Interviewer: The target is a type II toxin-antitoxin system PemK/MazF family toxin from Sphingomonas: MALTRGDVVLVAEGKPRPVVIIQSDSLPTPDAVLICPLTSFLIDAPIYRPTIGPSATNGLIVTSQLMLDRVTPARRTRIDRAIGRLSDPDMERLALALIVLLDLVG

The starting binder is a nanobody of 120 residues: QVQLQESGGGLVQPGGSLRLSCAASGSSSSISLEGWYRQDPGKGRELVALITAEGQQDYAGSVKGRFTISRDNAKNTVYLEMSSLKPEDTAVYYCNAILRRTGLRFSKFWGQGTQVTVSS

Backbone model:
């Protein structure tokens, strides 16, 4: 299965759960890939937990938040299947959250 | 490129209010995120408030309920309305902008800063 940054995939760690591939396509690592978990338990933190509305394109069925404060590796063998992709505006929000959290670009 | 110019700082009594402005000039149409940071001498800059291009706002806990960030797109200007000011709000306040370039590449710009002093 080809994995691309922005893919919404299910990870099989107990119950399948959706996550977003955030690792650059130009830097493939062999065993694991960096992911951002998604949660339907919403909190008021719009910058580091952007809210993502469900759509046919992203494959989500409920309003969810990107947990960019909980970026973690996932083993490639634990990724079950892609269910969709984030839109370009949602990818922008993801990138901005990382820039703020990590104080990137100066 | 983008240039940021802060204004509106000054001396105010505790409990008072100020409105800071940050005017953007140059190629500002691609601004994705704007914010205010503040800095005491000898310390690092701390985040005060952020506003996204879509108008979503976030605040440091120490200023929640007292400060409001907003944007006037016609003037390319971001505001920080500060109320119930305390002596610990004394700092140089810096405007910040993050511009989206091509793809998911970004540039970050800072203003020169404006002094806010809360003192009786």
């Amino acid at each position: 299965m080809a994995l691309t940054r922005g893919d919404v995939v299910l990870v099989a760690e107990g119950k399948p759960r959706p996550v977003v591939i955030i690792q650059s396509d130009s830097l493939p690592t062999p065993d694991a890939v960096l992911i951002c978990p998604l949660t339907s338990f919403l909190i008021d933190a719009p910058i580091y937990r952007p809210t993502i509305g469900p759509s046919a394109t992203n494959g989500l069925i409920v309003t969810s938040q990107l947990m960019l404060d909980r970026v973690t590796p996932a083993r490639r063998t634990r990724i079950d299947r892609a269910i969709g992709r984030l839109s370009d505006p949602d990818m922008e929000r993801l990138a901005l959250a990382l820039i703020v959290l990590l104080d990137l670009v100066g | 490129q983008v240039q940021l110019q802060e204004s509106g700082g000054g001396l105010v009594q505790p409990g008072g209010s100020l409105r800071l402005s940050c005017a953007a000039s140059g190629s500002s149409s691609s601004i994705s995120l704007e914010g205010w940071y503040r800095q005491d001498p000898g310390k690092g800059r701390e985040l005060v408030a952020l506003i996204t291009a879509e108008g979503q706002q976030d605040y440091a806990g120490s200023v929640k309920g007292r400060f409001t960030i907003s944007r006037d797109n016609a003037k390319n200007t971001v505001y920080l309305e500060m109320s119930s000011l305390k002596p610990e709000d004394t700092a140089v306040y810096y405007c910040n902008a993050i511009l989206r370039r091509t793809g998911l590449r970004f540039s970050k710009f800072w203003g020169q800063g404006t002094q806010v002093t809360v003192s009786s």

Where do they meet?

Designer: On a target helix running roughly from Asp88 to Val100, a loop around Ile47, and the tail ending in Val105 and Gly106. The binder's CDR1 touches the helix, CDR2 mainly the loop, and CDR3 both helix and tail. Numbering is sequential along each chain, without an antibody scheme. All structures and outcomes here are computed, not measured.

Interviewer: Each step edits the best binder so far, the baseline. What happens with T52I and L104I?

Designer: The binder's Thr52 only grazes target Ile47, while its Leu104 rests on target Met91. Predicted affinity falls, so neither edit is kept. Ile52 reaches target Arg93, but Ile104 finds no steady partner, and binder Arg100 loses its salt bridge to target Asp88. Those losses at the start of the helix may outweigh the gain.

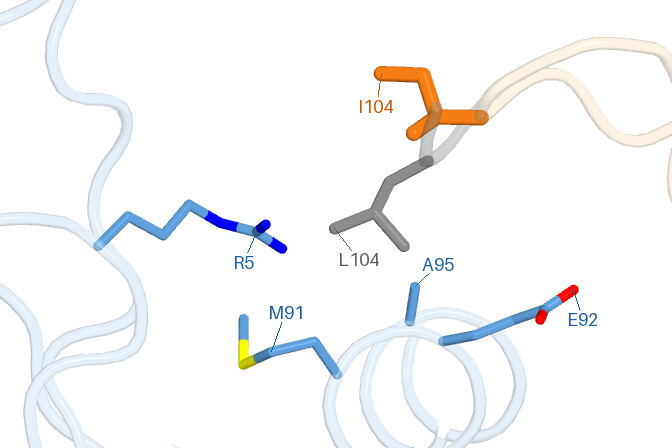
L104I near target Arg5, Met91, Glu92 and Ala95, with the old side chain gray, the new one orange and target residues blue. These views use one predicted model apiece and draw its polar contacts as dashes; a bond that most other predictions lack is treated as absent in the text.

Interviewer: What about L33H with L104V?

Designer: Both binder leucines lie against the target helix, Leu33 on Leu96 and Leu104 on Met91. Predicted affinity falls sharply, and the baseline stays. The variant cannot be placed reliably, so its contacts are unknown. A polar histidine and a shorter valine plausibly cover these hydrophobic spots less well.

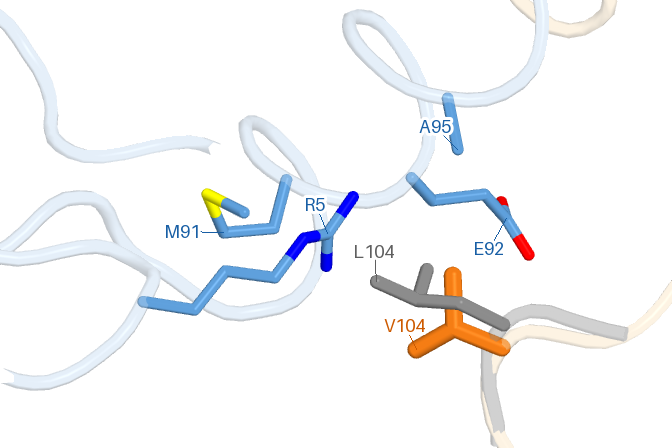
L104V with target Met91, Glu92 and Ala95.

Interviewer: And L104T together with F106I?

Designer: Binder Leu104 touches target Met91, and binder Phe106 spreads across the target's Glu92, Ala95, Leu96 and Ile99. There is a large fall in predicted affinity, and the pair is dropped. No dependable arrangement emerges. Both replacements are smaller and branch close to the backbone, which may limit their reach along the helix.

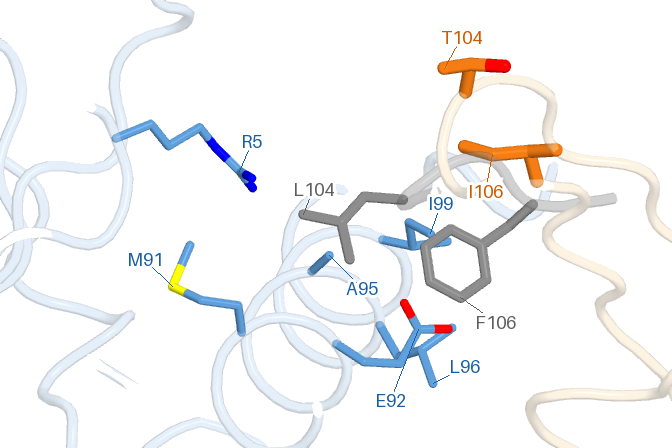
F106I and L104T beside target Met91, Glu92, Ala95, Leu96 and Ile99.

Interviewer: How do S32Y and D58Y fare?

Designer: The binder's Ser32 hydrogen-bonds to target Glu92 and touches Leu96, while its Asp58 sits against target Pro46 and Ile47. Predicted affinity falls steeply, leaving the baseline unchanged. The binding position becomes uncertain, perhaps because a bulky ring crowds one or both sites.

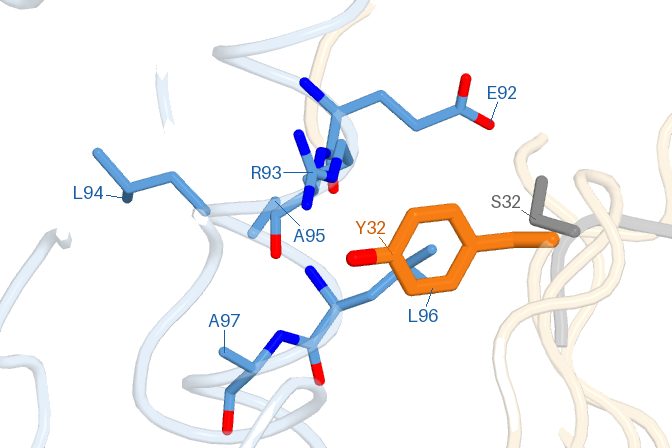
S32Y, laid onto the earlier design's pose, near target Glu92, Arg93 and Leu96.

Interviewer: What comes of R100G and F106L?

Designer: Binder Arg100 forms salt bridges with target Asp88 and Glu92, next to the stretch of helix that binder Phe106 covers. Predicted affinity falls far below the baseline, so both are discarded. There is no trustworthy geometry to inspect, but glycine cannot form those salt bridges, and leucine lacks the ring's broad face. Either could matter.

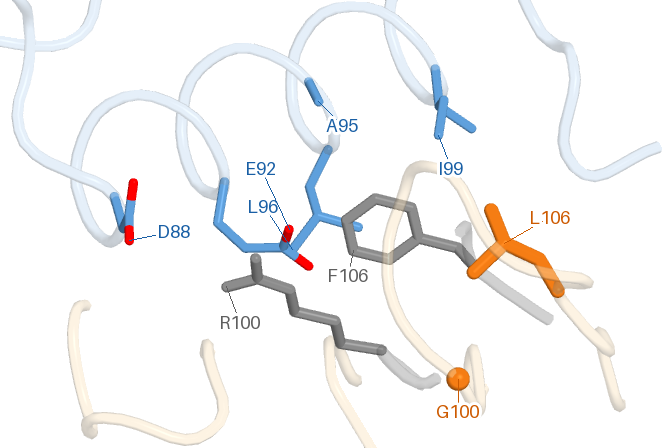
F106L and R100G with target Asp88, Glu92, Leu96 and Ile99.

Interviewer: Suppose the edits are L50Q and F106S.

Designer: The binder's Leu50 spans target Ile47 and Val100, and its Phe106 covers the helix around target Leu96. Again predicted affinity falls heavily, and nothing is carried forward. The complex is poorly defined, possibly because two polar side chains now replace hydrophobic ones that suited this surface.

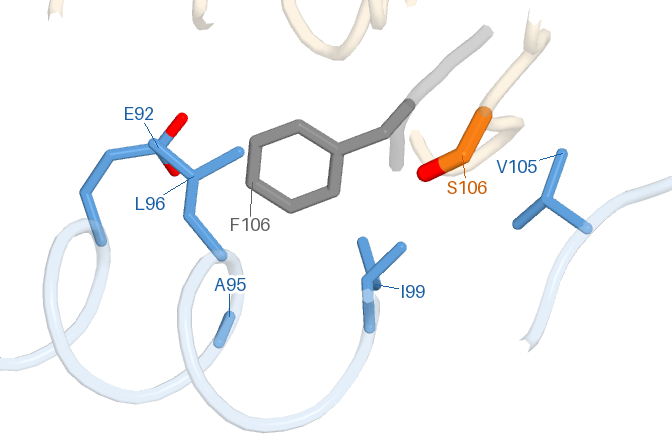
F106S among target Glu92, Ala95, Leu96, Ile99 and Val105.

Interviewer: What do L104A and F106V do?

Designer: Together, binder Leu104 and Phe106 cover the target helix from Met91 to Ile99. The fall in predicted affinity is large, and the baseline holds. The binder has no well-defined placement. Both replacements are nonpolar, which suggests that size and shape count as well as hydrophobicity.

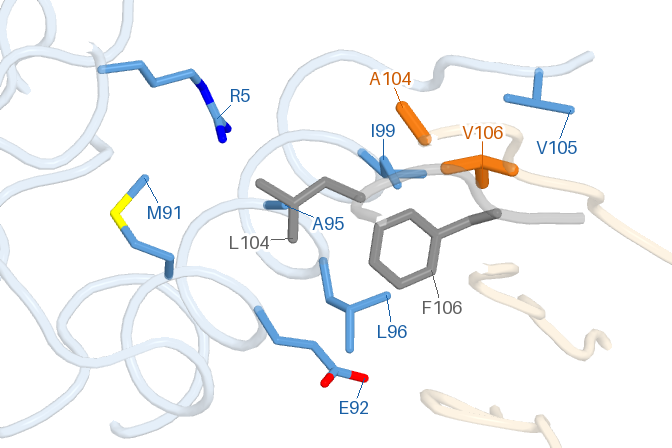
F106V and L104A alongside target Met91, Ala95, Leu96 and Ile99.

Interviewer: And the step with Q56E and F106D?

Designer: Binder Gln56 leans on target Pro46, and the binder's Phe106 ring lies by target Glu92 and Leu96. Predicted affinity falls a long way, so the pair is set aside. The modelled placement is unreliable. Aspartate at 106 would bring a negative charge to hydrophobic surface beside a glutamate, a likely penalty, though this step doesn't separate the edits.

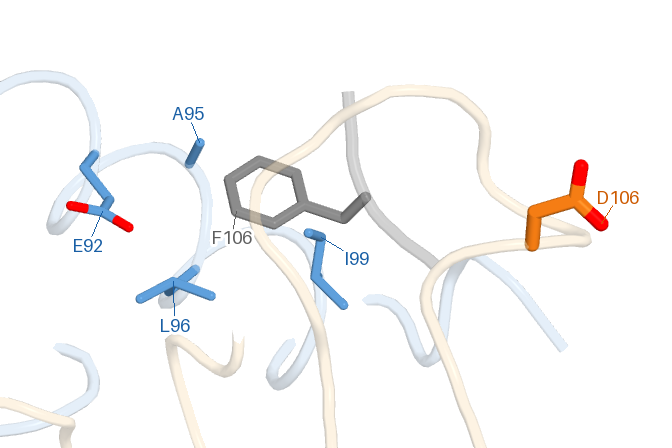
F106D, superimposed on the earlier design's pose, with target Glu92, Ala95, Leu96 and Ile99.

Interviewer: How about L50I with F106A?

Designer: The binder's Leu50 contacts target Ile47 and Val100, and its Phe106 contacts the helix between target Glu92 and Ile99. Predicted affinity falls, and the baseline remains. Once more the geometry is unresolved. Losing the ring probably costs packing, but nothing in the contacts explains why this fall is milder than the earlier ones involving that position.

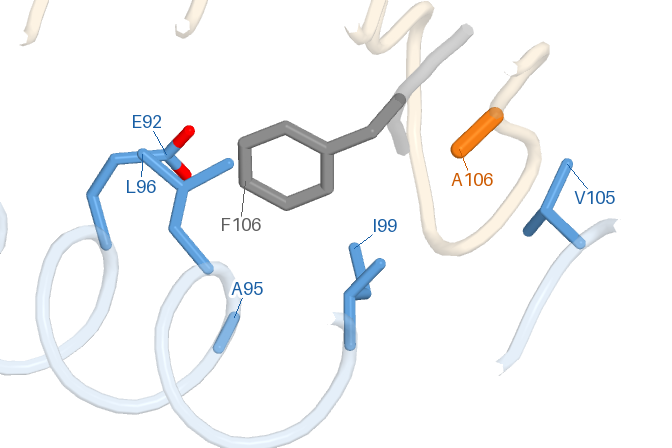
F106A near target Ala95, Leu96, Ile99 and Val105.

Interviewer: What if L50I comes with L104Y?

Designer: Beforehand, binder Leu50 meets target Ile47 and Val100, and binder Leu104 meets target Met91. This pair also makes predicted affinity fall and is not kept. Tyr104 retains target Met91 and hydrogen-bonds to Asp88, but binder Arg100 loses its salt bridge to that aspartate. Ile50 lets go of target Val100, which binder Leu33 picks up. The new hydrogen bond may be a poor trade for the salt bridge.

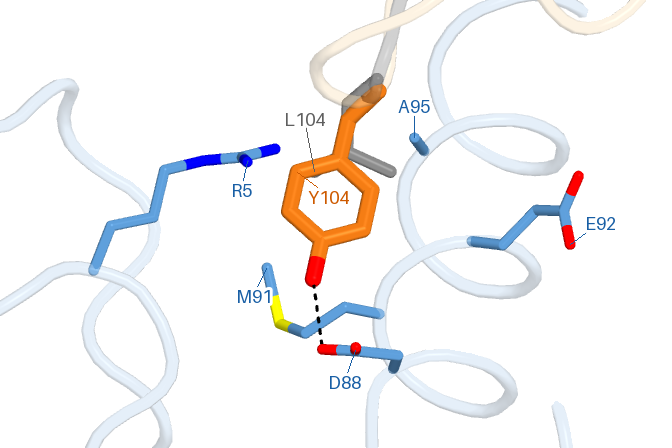
L104Y with target Arg5, Asp88, Met91 and Glu92.

Interviewer: Where do E54W and Q56E lead?

Designer: Binder Glu54 has no steady contact, and binder Gln56 touches target Pro46. Predicted affinity rises, making this the new baseline. Trp54 lies against the target's Glu92, Arg93 and Leu96, while Glu56 keeps target Pro46 and adds a salt bridge to Arg93. Both the added surface and the charge pairing could help. Since Q56E is tolerated here, F106D looks the likelier cause of their earlier joint fall.

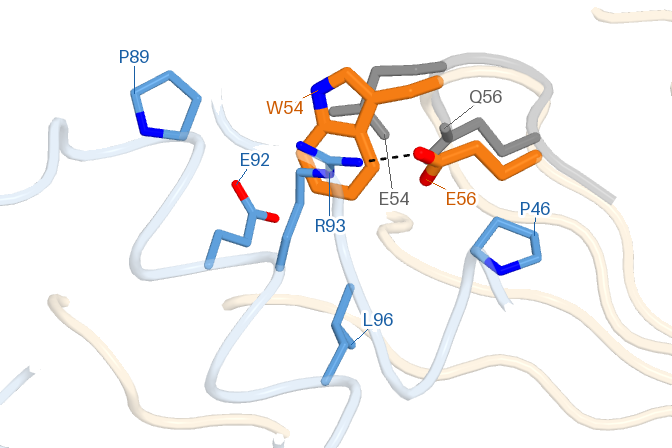
E54W and Q56E beside target Pro46, Pro89, Glu92, Arg93 and Leu96.

Interviewer: From that baseline, what about S28T and T52N?

Designer: The binder's Ser28 makes no lasting contact, and its Thr52 now rests on target Ile47. The result is a rise in predicted affinity, and both edits are carried forward. Thr28 still has no partner, and Asn52 touches the same isoleucine. Elsewhere, binder Leu33, Leu47 and Asp58 gain target Ile47, Tyr48 and Ala45 respectively, while binder Trp54 loses target Leu96. The binder may sit more snugly against the loop, though the edited residues' own contacts don't show why.

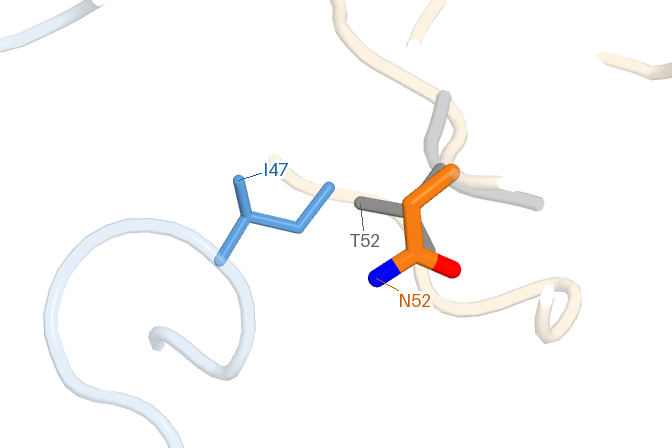
T52N next to target Ile47.

Interviewer: What follows from Q57I and K108F?

Designer: Binder Gln57 just brushes target Pro46 and Ile47. Binder Lys108 engages the target's tail, with a salt bridge to Asp103, a hydrogen bond to the backbone of target Leu104, and packing against Val105 and Gly106. Predicted affinity rises, and the pair joins the baseline. Ile57 remains peripheral. Phe108 gives up the polar bonds and contacts target Ile99, Val105 and Gly106. The binder's framework residues Tyr37 and Trp110 also meet target Val105, with Trp110 hydrogen-bonding to its backbone. This aromatic cluster plausibly more than repays the lost salt bridge.

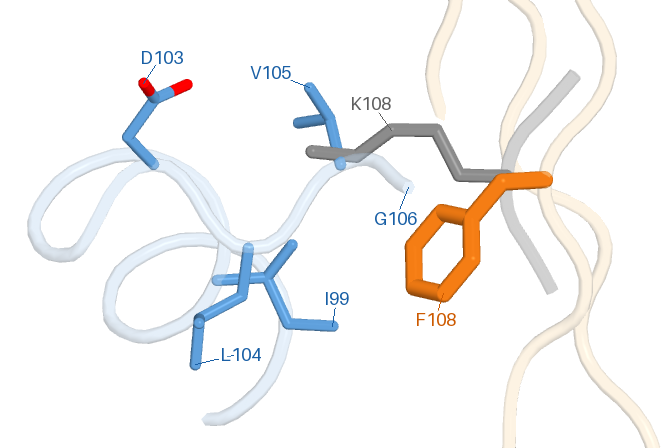
K108F with target Ile99, Asp103, Leu104, Val105 and Gly106.

Interviewer: How does R100N with F106Y compare?

Designer: The binder's Arg100 pairs with target Asp88 and Glu92, and its Phe106 covers target Glu92, Ala95, Leu96 and Ile99. Predicted affinity falls, so the baseline stands. Asn100 hydrogen-bonds to target Glu92, but both salt bridges go. Tyr106 loses that glutamate, and binder Leu104 comes off target Met91. The hold on the start of the helix appears looser.

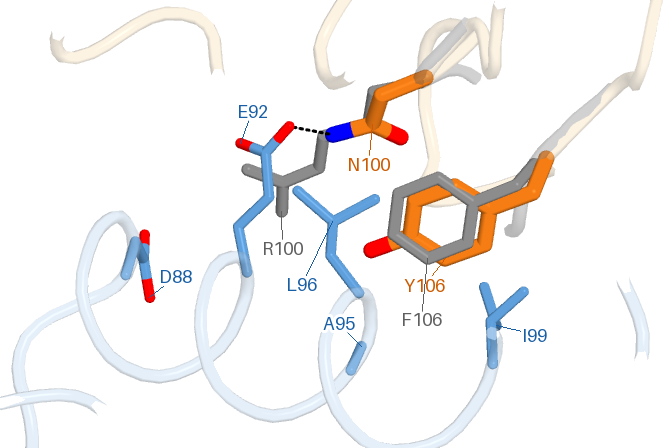
F106Y and R100N near target Asp88, Glu92, Ala95 and Leu96.

Interviewer: And F106Y paired with L33K?

Designer: Binder Leu33 now bridges target Ile47 and Leu96, and binder Phe106 shares that leucine as it lies along the helix. Predicted affinity falls sharply, and neither edit stays. Tyr106 again loses target Glu92, and Lys33 keeps only target Leu96. Binder Leu47 and Leu50 lose target Tyr48, and binder Asn52 loses target Ile47. A charge in this hydrophobic patch may unsettle packing against the loop.

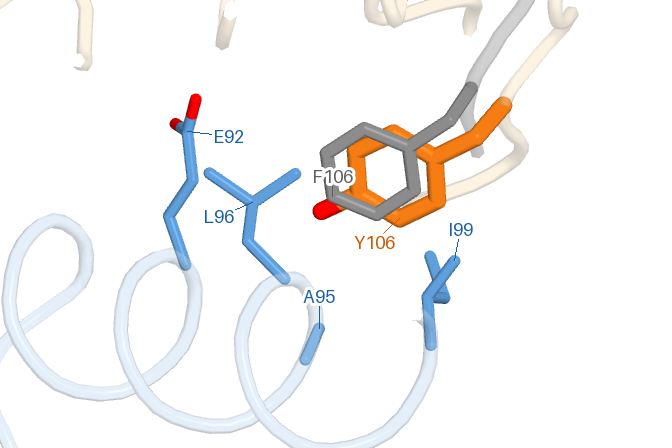
F106Y against target Glu92, Ala95, Leu96 and Ile99.

Interviewer: What is the effect of S32A and F108K?

Designer: The binder's Ser32 hydrogen-bonds to target Glu92 and touches Leu96, while its Phe108 meets target Ile99, Val105 and Gly106. A steep fall in predicted affinity rules the pair out. Ala32 keeps the leucine contact but cannot make the hydrogen bond. Lys108 recovers its polar bonds to the tail without the packing, and binder Tyr37 leaves target Val105. The missing hydroxyl and the disrupted aromatic cluster could both contribute.

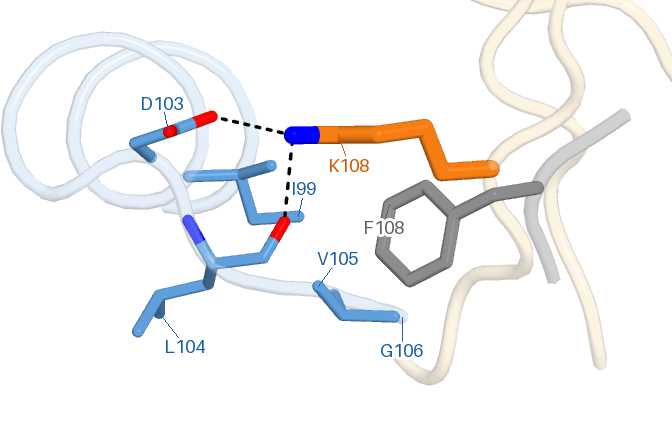
F108K beside target Ile99, Asp103, Leu104 and Val105.

Interviewer: What about L50V and F108L?

Designer: Binder Leu50 now touches target Ile47, Tyr48 and Val100, and binder Phe108 spans target Ile99 and the tail. Predicted affinity falls, and the baseline is retained. Val50 loses target Tyr48, while Leu108 holds only target Val105. These smaller side chains seem unable to bridge as much surface.

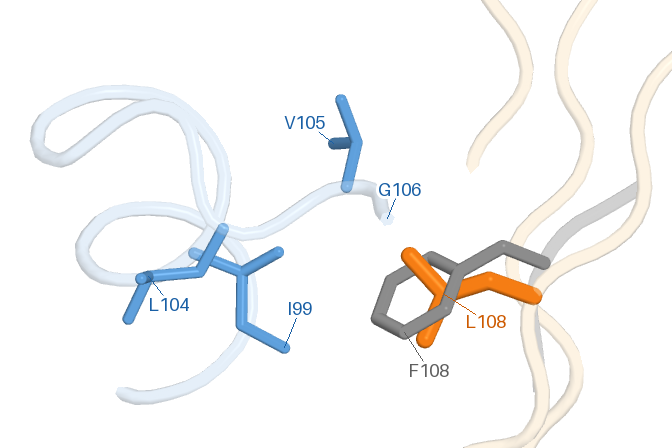
F108L with target Ile99, Leu104, Val105 and Gly106.

Interviewer: How do L33G and L50G turn out?

Designer: Both binder leucines link the target's loop to its helix, Leu33 from Ile47 to Leu96, and Leu50 from Ile47 and Tyr48 to Val100. With the glycines, predicted affinity falls, so they are dropped. Gly33 scarcely reaches target Leu96, and Gly50 has no stable contact, probably leaving a gap. Binder Trp110 gains a hydrogen bond to the backbone of target Gly106, apparently too little to compensate.

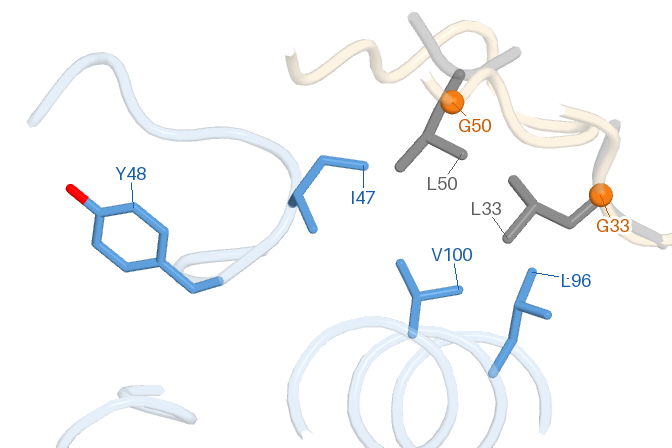
L50G and L33G among target Ile47, Tyr48, Leu96 and Val100.

Interviewer: And L33F with L104P?

Designer: The binder's Leu33 sits on target Ile47 and Leu96, and its Leu104 on target Met91 and Glu92. Predicted affinity falls by a wide margin, and the baseline is unchanged. Phe33 adds target Val100, but neighboring binder residues lose contacts with target Ile47 and Tyr48, and Pro104 has no steady partner. The ring may displace its neighbors, or proline may distort CDR3.

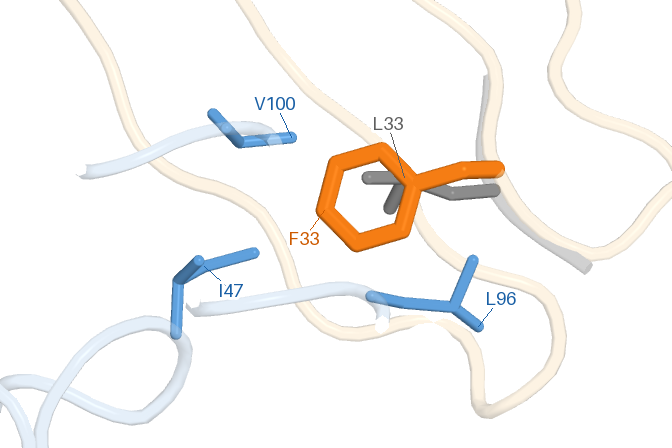
L33F near target Ile47, Leu96 and Val100.

Interviewer: Which design is best overall?

Designer: The one carrying S28T, T52N, E54W, Q56E, Q57I and K108F: QVQLQESGGGLVQPGGSLRLSCAASGSTSSISLEGWYRQDPGKGRELVALINAWGEIDYAGSVKGRFTISRDNAKNTVYLEMSSLKPEDTAVYYCNAILRRTGLRFSFFWGQGTQVTVSS

Its predicted affinity is far above the starting design's, and its interface is modelled with confidence.

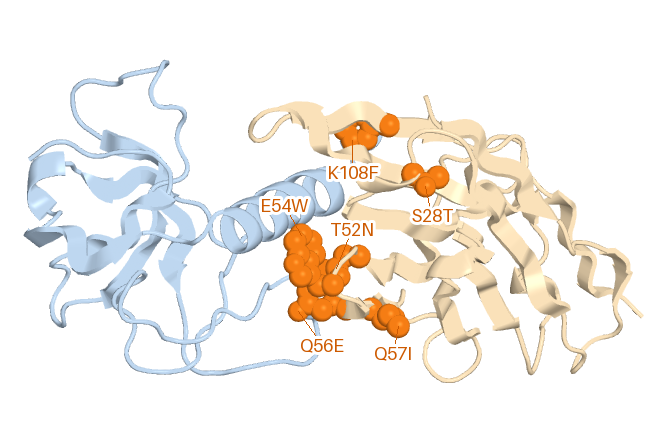
The whole final complex, with the target pale blue, the binder pale orange and side chains that differ from the start as orange spheres.

Interviewer: So what does this target want from a binder?

Designer: The predictions favor broad hydrophobic coverage of helix, loop and tail, although paired edits leave individual contributions uncertain. On the binder, that means leucines at 33 and 50 between target Ile47 and the helix, leucine at 104 on target Met91, and phenylalanine at 106 over target Ala95, Leu96 and Ile99. Every step that replaces one of these lowers predicted affinity. The favored design adds Trp54 against target Pro89, Glu92 and Arg93, and gathers its Phe108, Tyr37 and Trp110 around target Val105.

Around that core, the predictions favor matched polar partners: binder Arg100 with target Asp88 and Glu92, binder Ser32 with target Glu92, and binder Glu56 with target Arg93. In the final model, binder Asp58 also hydrogen-bonds to the loop's backbone, and binder Lys64 pairs with target Asp44. The predictions argue against shrinking or reshaping the core side chains, putting charged or polar groups among them, adding bulky rings at binder positions 32 and 58 together, and giving up the salt bridges to the helix.